Interviewer: What surface does the binder cover on this target, an alkyl hydroperoxide reductase subunit C/thiol-specific antioxidant domain protein from Bacteroidota?

Designer: Mostly a helical stretch and the loops nearby. Every structure and outcome here is a model's prediction, with no laboratory measurement behind it.

Interviewer: The target sequence is MNTLIQHIPVIDLDREPVDLISAYRNKILLIIIYNNDCLGCTGRAIPLAYEFQQTFPSIQVIGIHADFKNREGNKDTIKAVFTSGEVPFPIYIDQHHKVFDQFNAEGTPQWLLISEQGELFRSIFGSQDNAQNRLHYALESLVHGDDTN

The starting design, a 70-residue minibinder, is ELEYFLEELEELFEEFKKSKDEEVFEKFEEVFDKFEEGYEKDDEDDEEILLKAQRMMQEAAFLYIKMKNQ

In silico complex, binder last:
Amino acid sequence: MNTLIQHIPVIDLDREPVDLISAYRNKILLIIIYNNDCLGCTGRAIPLAYEFQQTFPSIQVIGIHADFKNREGNKDTIKAVFTSGEVPFPIYIDQHHKVFDQFNAEGTPQWLLISEQGELFRSIFGSQDNAQNRLHYALESLVHGDDTN
Amino acid sequence: ELEYFLEELEELFEEFKKSKDEEVFEKFEEVFDKFEEGYEKDDEDDEEILLKAQRMMQEAAFLYIKMKNQ
């Protein structure tokens, strides 16, 4: 039994409040909770999320910058990490790491895979091969049902 | 010391772009991990070096993923 998520309260890059559950109703969500100081996040997790978007075009990839003390993000610092100077998918800010705590994240990057019904299907920590394989398997399962491949 | 790792990363990245050799990418990742271990978050002078390393890792990872997905 998967947990139904009531709210994911964040702000957008213009600092307006957004609830990701309401904003992305009826979509499969792949969420990355990360921080700019996490080099593995920006160096590995972002390209991985991009690849998943290509492999599973029906999913919605979303970034959440978790703000820790002295490591807060804003529009300019978040965009600066990307070669184009623009975000590759929607990125939101988790003020005071509330969402990070809400999902009991182990660290950054933490991946949340949420079904189109709003249920937390998987929560996976990391960006190395083990996490990549678990994510791919979970996405195939959720997008294609009980895909055995 | 970070500058030394950045130079090594740049050399390996250029080699990987030419060779498309998975072993070169694995070496690049190994150096990146050492760079990440050596990074001290309170050193304000390192911000530009960190940004260069992050972007280089992104580019290398994109190339690697593209290579594997052919």

Each step makes swaps in the current lead and is compared with it. What do E8M and Q58I, in the binder's first and third helices, do to the starting design?

Designer: The start has no reliable pose, so neither old residue has a known partner. With the swaps, the modelled interface improves greatly, making this the current lead. Binder Ile58 packs against target Thr42, Val81 and Phe82, while Met8 finds no steady partner. A branched hydrocarbon plausibly suits that largely nonpolar patch, though neither swap is tested alone.

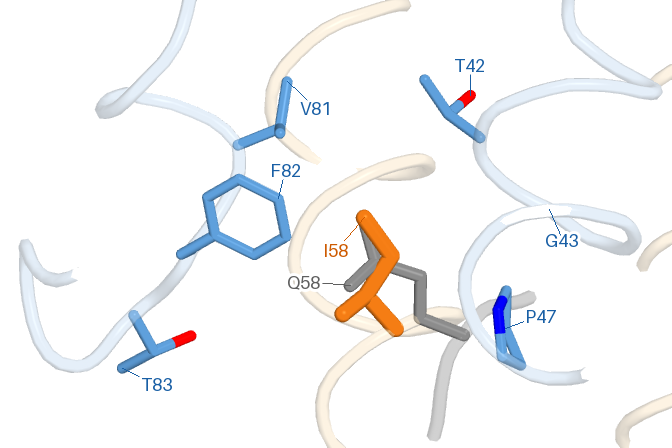
Q58I near target Thr42, Val81 and Phe82, with the old side chain gray, the new one orange and target residues blue. Here and below, any dashes link polar atoms that lie close in one sampled model; the text goes by what most predictions agree on, which may be fewer bonds.

Interviewer: What about I65H, farther along the third helix?

Designer: The isoleucine rests on target Pro47, Tyr50 and Glu51. Predicted affinity is much lower after the swap. Histidine hydrogen-bonds to target Glu51 but leaves Tyr50, and binder Phe62 loses target Phe82. The polar bond seems a poor trade for nonpolar packing.

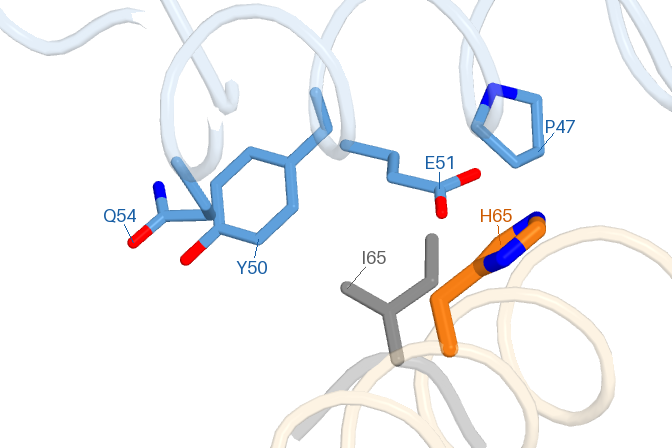
I65H beside target Pro47, Tyr50 and Glu51.

Interviewer: And R55W, E59S and F62I together?

Designer: Binder Arg55 bonds to target Ala80's backbone and touches Val81, Glu59 bonds to target Thr83, and Phe62 lies against target Ile46, Tyr50, Phe82 and Pro88. This variant is less likely to bind, by the model. Tryptophan spreads over target Val81 to Thr83 and serine keeps the Thr83 bond, but isoleucine reaches only Tyr50. I suspect the missing phenyl ring.

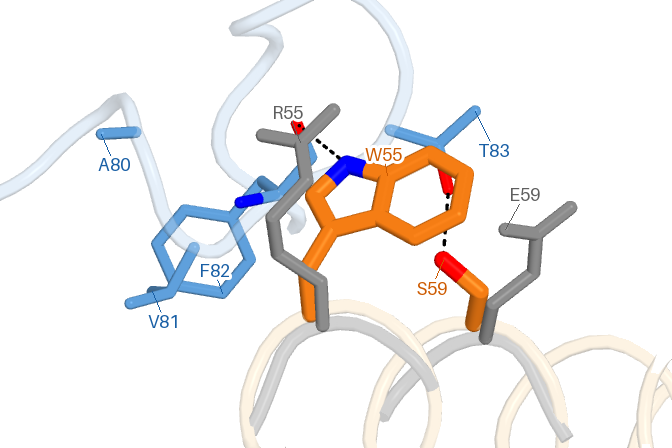
R55W and E59S with target Ala80, Val81, Phe82 and Thr83.

Interviewer: How do E29L, in the second helix, and N69K, near the binder's end, fare?

Designer: The glutamate grazes target Arg44, and the asparagine grazes target Gln54. Predicted affinity is about the same, so the current lead stays. Leucine makes no lasting contact, and lysine packs against target Gln54 and bonds to its backbone. Both positions seem peripheral.

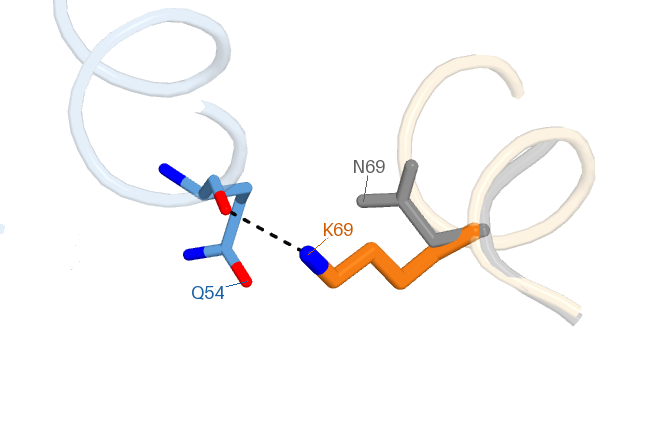
N69K next to target Gln54.

Interviewer: What happens with F32I, L51R and K68G?

Designer: Binder Phe32 covers target Gly43, Leu51 sits on target Ala80 and Val81, and Lys68 forms a salt bridge with target Glu51. The modelled interface deteriorates. Isoleucine and glycine lose contact, while arginine pairs with target Asp37 instead. That charge pair apparently cannot make up for the losses, and glycine may also loosen the helix.

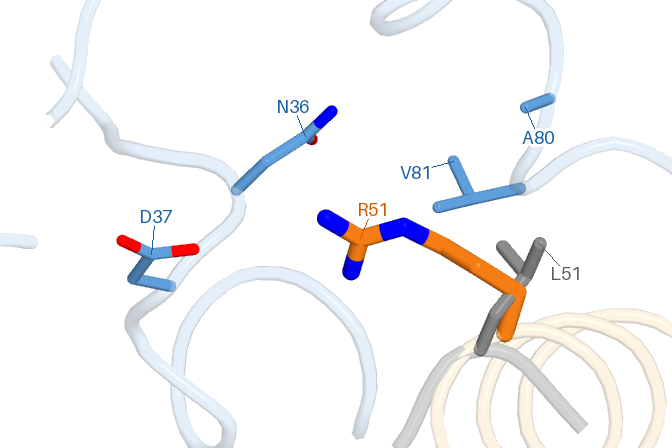
L51R among target Asp37, Ala80 and Val81.

Interviewer: Take D33N, Q54R and F62L.

Designer: Binder Asp33 pairs with target Arg44. Binder Gln54 bonds to target Thr42 and the Asn36 backbone, and touches Leu39 and Val81, while Phe62 fills its nonpolar patch. The variant is predicted to bind far more weakly. The pose shifts: asparagine loses contact, arginine gives up target Thr42 and gains Asp37, and leucine reaches only Pro47 and Tyr50. Any of these could contribute.

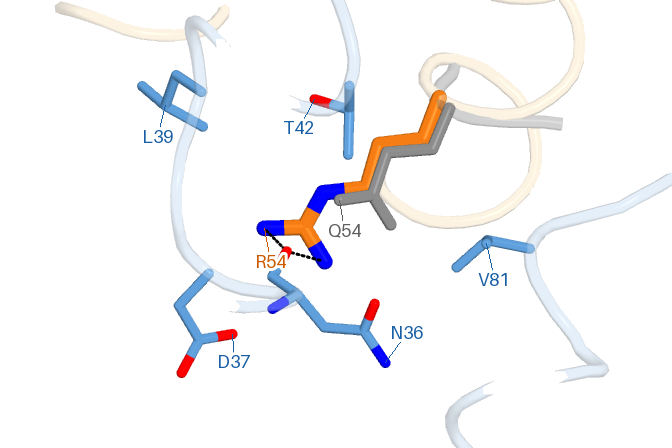
Q54R with target Asn36, Asp37 and Thr42.

Interviewer: What does R55Q do alone?

Designer: The arginine holds target Ala80's backbone and leans on Val81. The modelled interface is essentially unchanged, and the swap isn't kept. Glutamine preserves both contacts and touches target Thr83, so the positive charge looks dispensable.

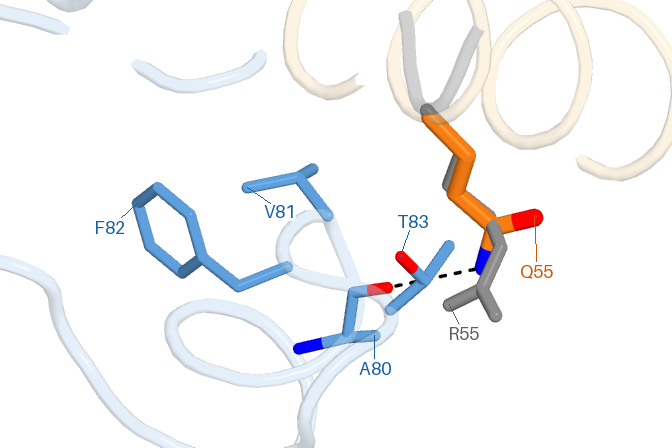
R55Q beside target Ala80, Val81 and Thr83.

Interviewer: And D33A, L50F, M57F and N69Q?

Designer: Binder Asp33 pairs with target Arg44, Leu50 touches target Leu39, Met57 covers target Gly43, and Asn69 brushes target Gln54. By the model, binding becomes much less likely. The new residues at 57 and 69 keep their partners, but those at 33 and 50 lose theirs. Those losses may be responsible, or the bulky rings may fit poorly.

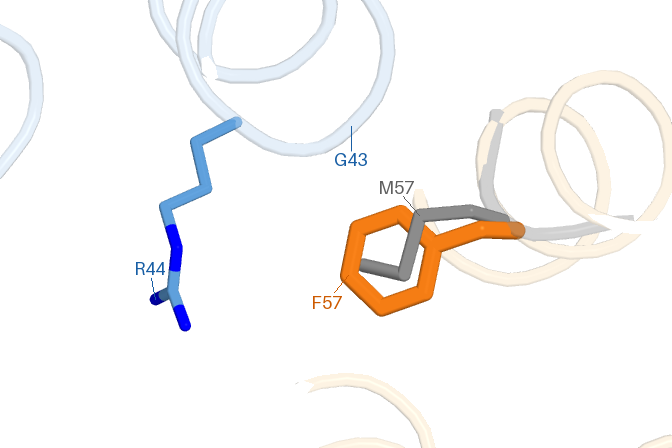
M57F near target Gly43 and Arg44.

Interviewer: What about F35R, in the second helix?

Designer: The phenylalanine only skims target Leu39. Predicted affinity is lower with arginine, which has no steady partner, although binder Phe32 and Glu36 gain contacts. The contacts don't explain this well; perhaps the ring supports the binder's own fold.

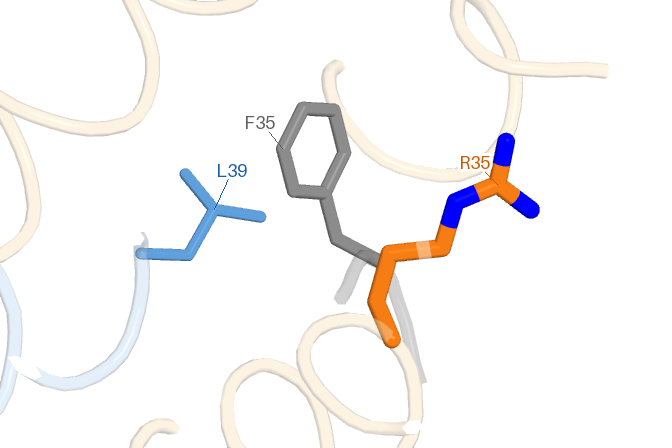
F35R near target Leu39.

Interviewer: Suppose Q54K, R55H and F62L come together.

Designer: The old residues hold the target around Thr42, Ala80 and Phe82, respectively. The modelled interface deteriorates sharply. No reliable pose remains, so there are no new contacts to read. As before, a positive charge at binder position 54 accompanies leucine at 62, and their effects can't be separated.

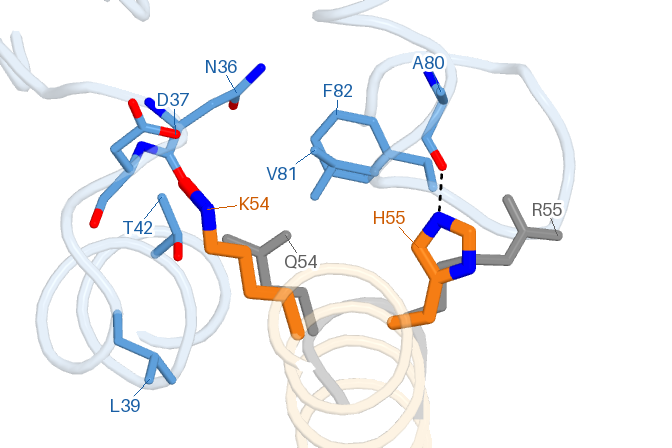
Q54K and R55H with target Asn36, Thr42, Ala80 and Val81.

Interviewer: What does K66D do, late in the third helix?

Designer: The lysine makes only glancing contact with target Tyr50. This design is predicted to bind more tightly and becomes the current lead. Aspartate packs against target Tyr50 and hydrogen-bonds to both it and Gln54; binder Asn69 now bonds to that glutamine too. A short acceptor seems well placed for these donors.

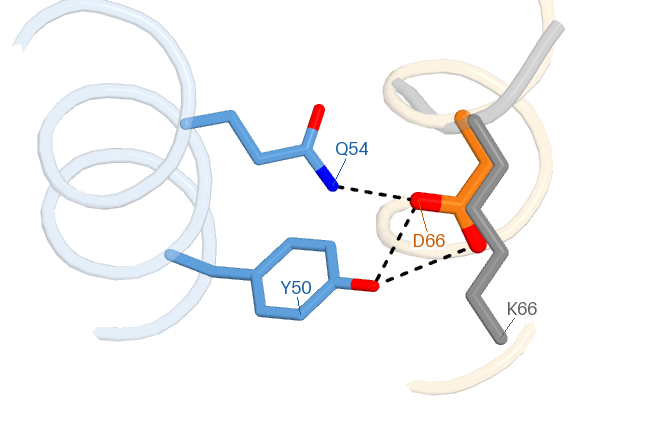
K66D facing target Tyr50 and Gln54.

Interviewer: On that background, how do R55Q, A60G and N69H fare?

Designer: Binder Arg55 holds target Ala80 and Val81, Ala60 has no partner, and Asn69 bonds to target Gln54. Binding is about as likely as before, by the model, and nothing carries forward. Glutamine keeps the backbone bond, glycine stays out of contact, and histidine packs against target Gln54. These positions appear tolerant.

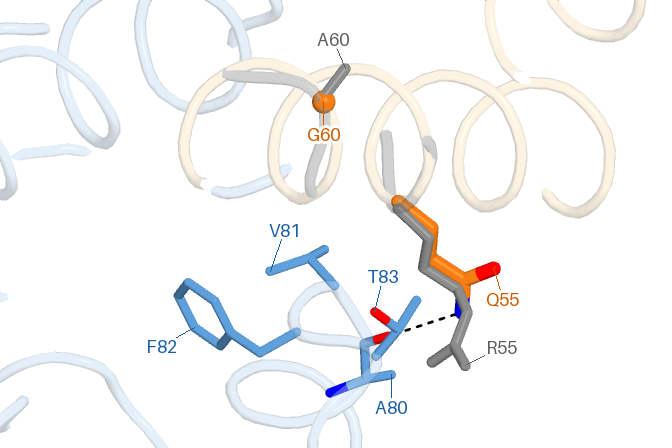
R55Q and A60G with target Ala80, Val81 and Thr83.

Interviewer: And N69H by itself?

Designer: It replaces the asparagine bonded to target Gln54. Predicted affinity holds roughly steady, so the current lead stands. Histidine touches that residue without the bond, which suggests the bond adds little.

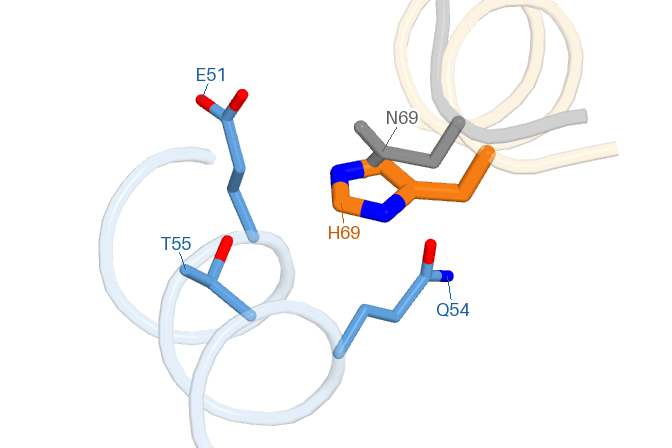
N69H near target Glu51, Gln54 and Thr55.

Interviewer: What of L51M, A61I, I65M and K68I?

Designer: Binder Leu51 rests on target Ala80 and Val81, Ala61 on target Pro47, and Ile65 on target Pro47, Tyr50 and Glu51, while Lys68 pairs with that glutamate. Predicted affinity is far lower. The model finds no dependable pose. Isoleucine may crowd the proline where alanine fits, but the other swaps could matter as much.

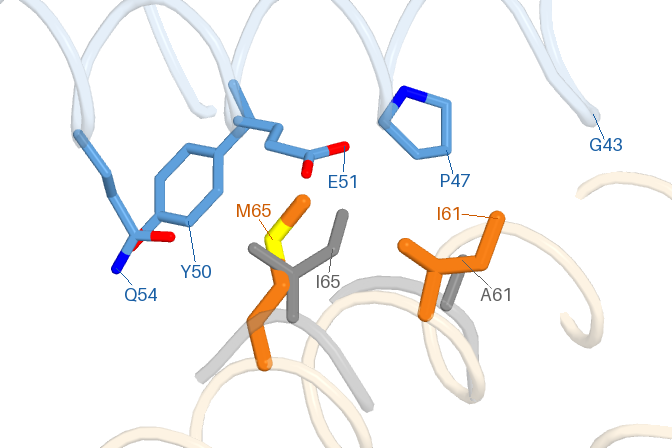
I65M and A61I around target Pro47, Tyr50 and Glu51.

Interviewer: How about L50E, Q54M and D66P?

Designer: Binder Leu50 touches target Leu39, Gln54 bonds to target Asn36 and Thr42, and Asp66 bonds to target Tyr50 and Gln54. The variant is predicted to bind much more weakly. Glutamate hardly reaches target Leu39, methionine packs against Leu39 and Val81 without hydrogen bonds, and proline only brushes target Gln54. Besides losing those bonds, the binder probably suffers from a proline disrupting its helix.

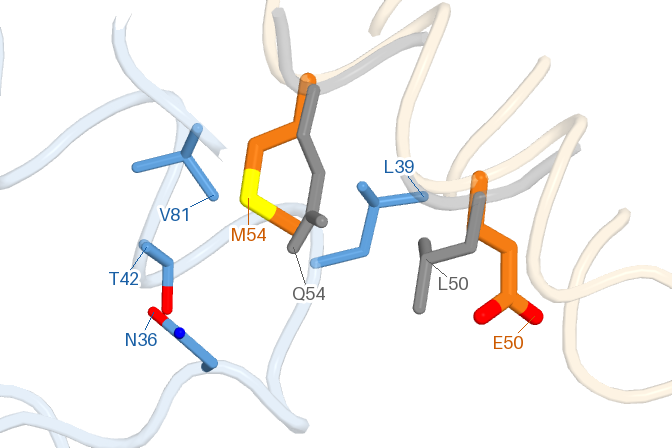
Q54M and L50E near target Asn36, Leu39 and Thr42.

Interviewer: What does I49L change?

Designer: The isoleucine, in the third helix, has no steady target contact. The modelled interface is much the same, and the swap is dropped. Leucine has no partner either, as might be expected from so conservative an exchange.

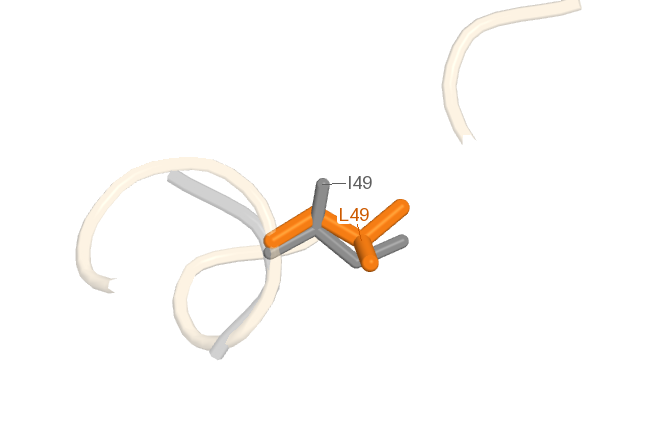
I49L, with no target residue close enough to be drawn.

Interviewer: And D33Y and G38I in the second helix, with E44T in a loop?

Designer: Only the aspartate has a partner, target Arg44. By the model, this design is more likely to bind, and it becomes the current lead. Tyrosine packs against that arginine, while the other new residues stay off the target. An aromatic face can suit arginine, and replacing glycine may steady the helix, but no swap is isolated.

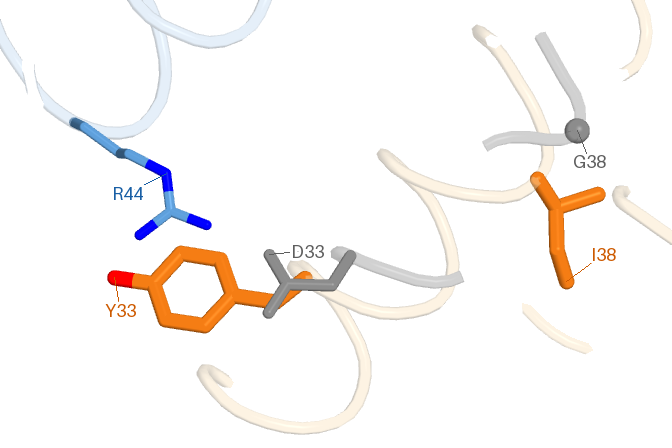
D33Y and G38I with target Arg44.

Interviewer: What comes of E29Q, L50V, Q54S and R55Q?

Designer: Binder Glu29 has no partner here, Leu50 touches target Leu39, Gln54 bonds to target Asn36 and Thr42, and Arg55 bonds to target Ala80. Predicted affinity is higher, giving a new current lead. Gln29 stays out of contact, valine touches target Asp37 and Leu39, serine keeps the Thr42 bond, and Gln55 keeps the Ala80 bond. Binder Asp45 also pairs with target Arg71. Smaller side chains may let this end settle closer, though the credit belongs to the set.

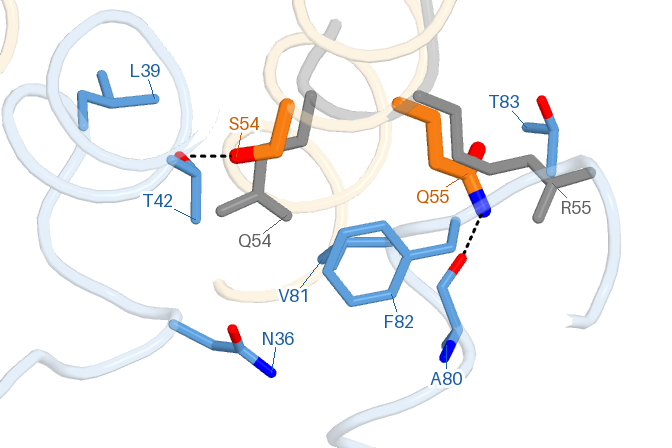
Q54S and R55Q with target Thr42, Ala80, Val81 and Thr83.

Interviewer: What about D42E, in the binder's loop, with D66R?

Designer: Binder Asp42 has no steady contact, while Asp66 bonds to target Tyr50 and Gln54. The modelled interface deteriorates badly. Neither new residue finds a partner, and binder Phe32 and Tyr33 lose their contacts as the first helix gains some. Arginine's side chain cannot accept hydrogen bonds as aspartate's does, making it the likelier cause.

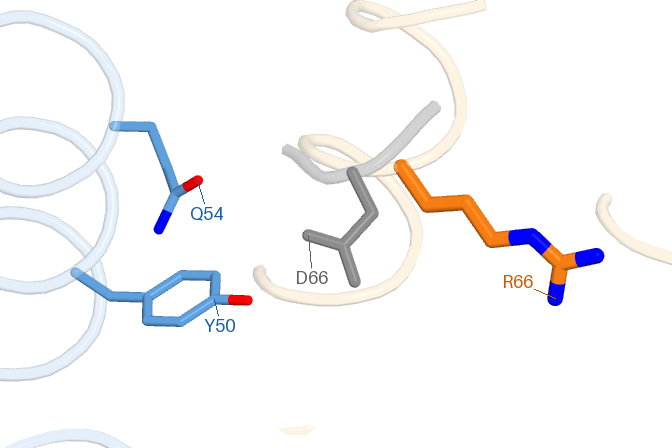
D66R beside target Tyr50 and Gln54.

Interviewer: Which design is best overall?

Designer: The one carrying E8M, E29Q, D33Y, G38I, E44T, L50V, Q54S, R55Q, Q58I and K66D. It has a confident modelled interface and is predicted to bind far more tightly than the start.

Its sequence is ELEYFLEMLEELFEEFKKSKDEEVFEKFQEVFYKFEEIYEKDDTDDEEIVLKASQMMIEAAFLYIDMKNQ

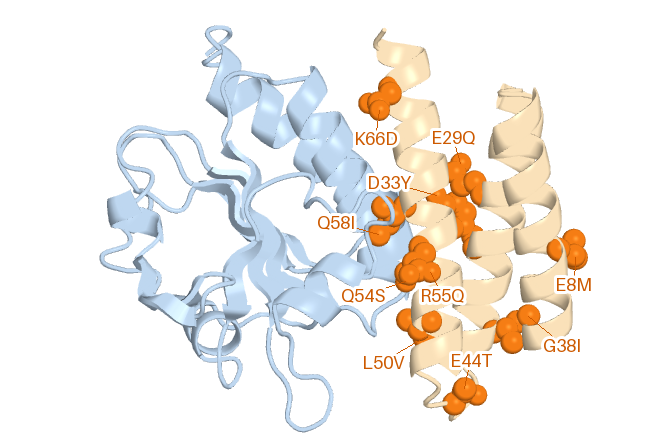
The final complex, with the target pale blue, the binder pale orange and side chains that differ from the start as orange spheres.

Interviewer: So what does this target want from a binder?

Designer: The predictions favor a nonpolar face on the third helix: Ile58 against target Thr42, Ile46, Val81 and Phe82, an aromatic Phe62 reaching target Tyr50 and Pro88, and Ile65 over target Pro47. Binder Val50, Leu51, Met57 and a small Ala61 extend it. From the second helix, Phe32, Phe35 and Tyr39 gather on target Leu39, while Tyr33 and Glu36 meet target Arg44.

Around that face, they favor well-placed polar groups: a short acceptor at binder position 66 for target Tyr50 and Gln54, a neutral partner at 54 for target Thr42, a donor at 55 for target Ala80's backbone, and acids at 45 and 47 for target Arg71. Binder positions 29, 49 and 69 look forgiving.

The clearest swaps to avoid are I65H and F35R, each predicted to weaken binding on its own. With less certainty, since they come in groups, the predictions also disfavor removing the ring at binder position 62, putting positive charge at 51 or 54, and placing arginine or proline at 66.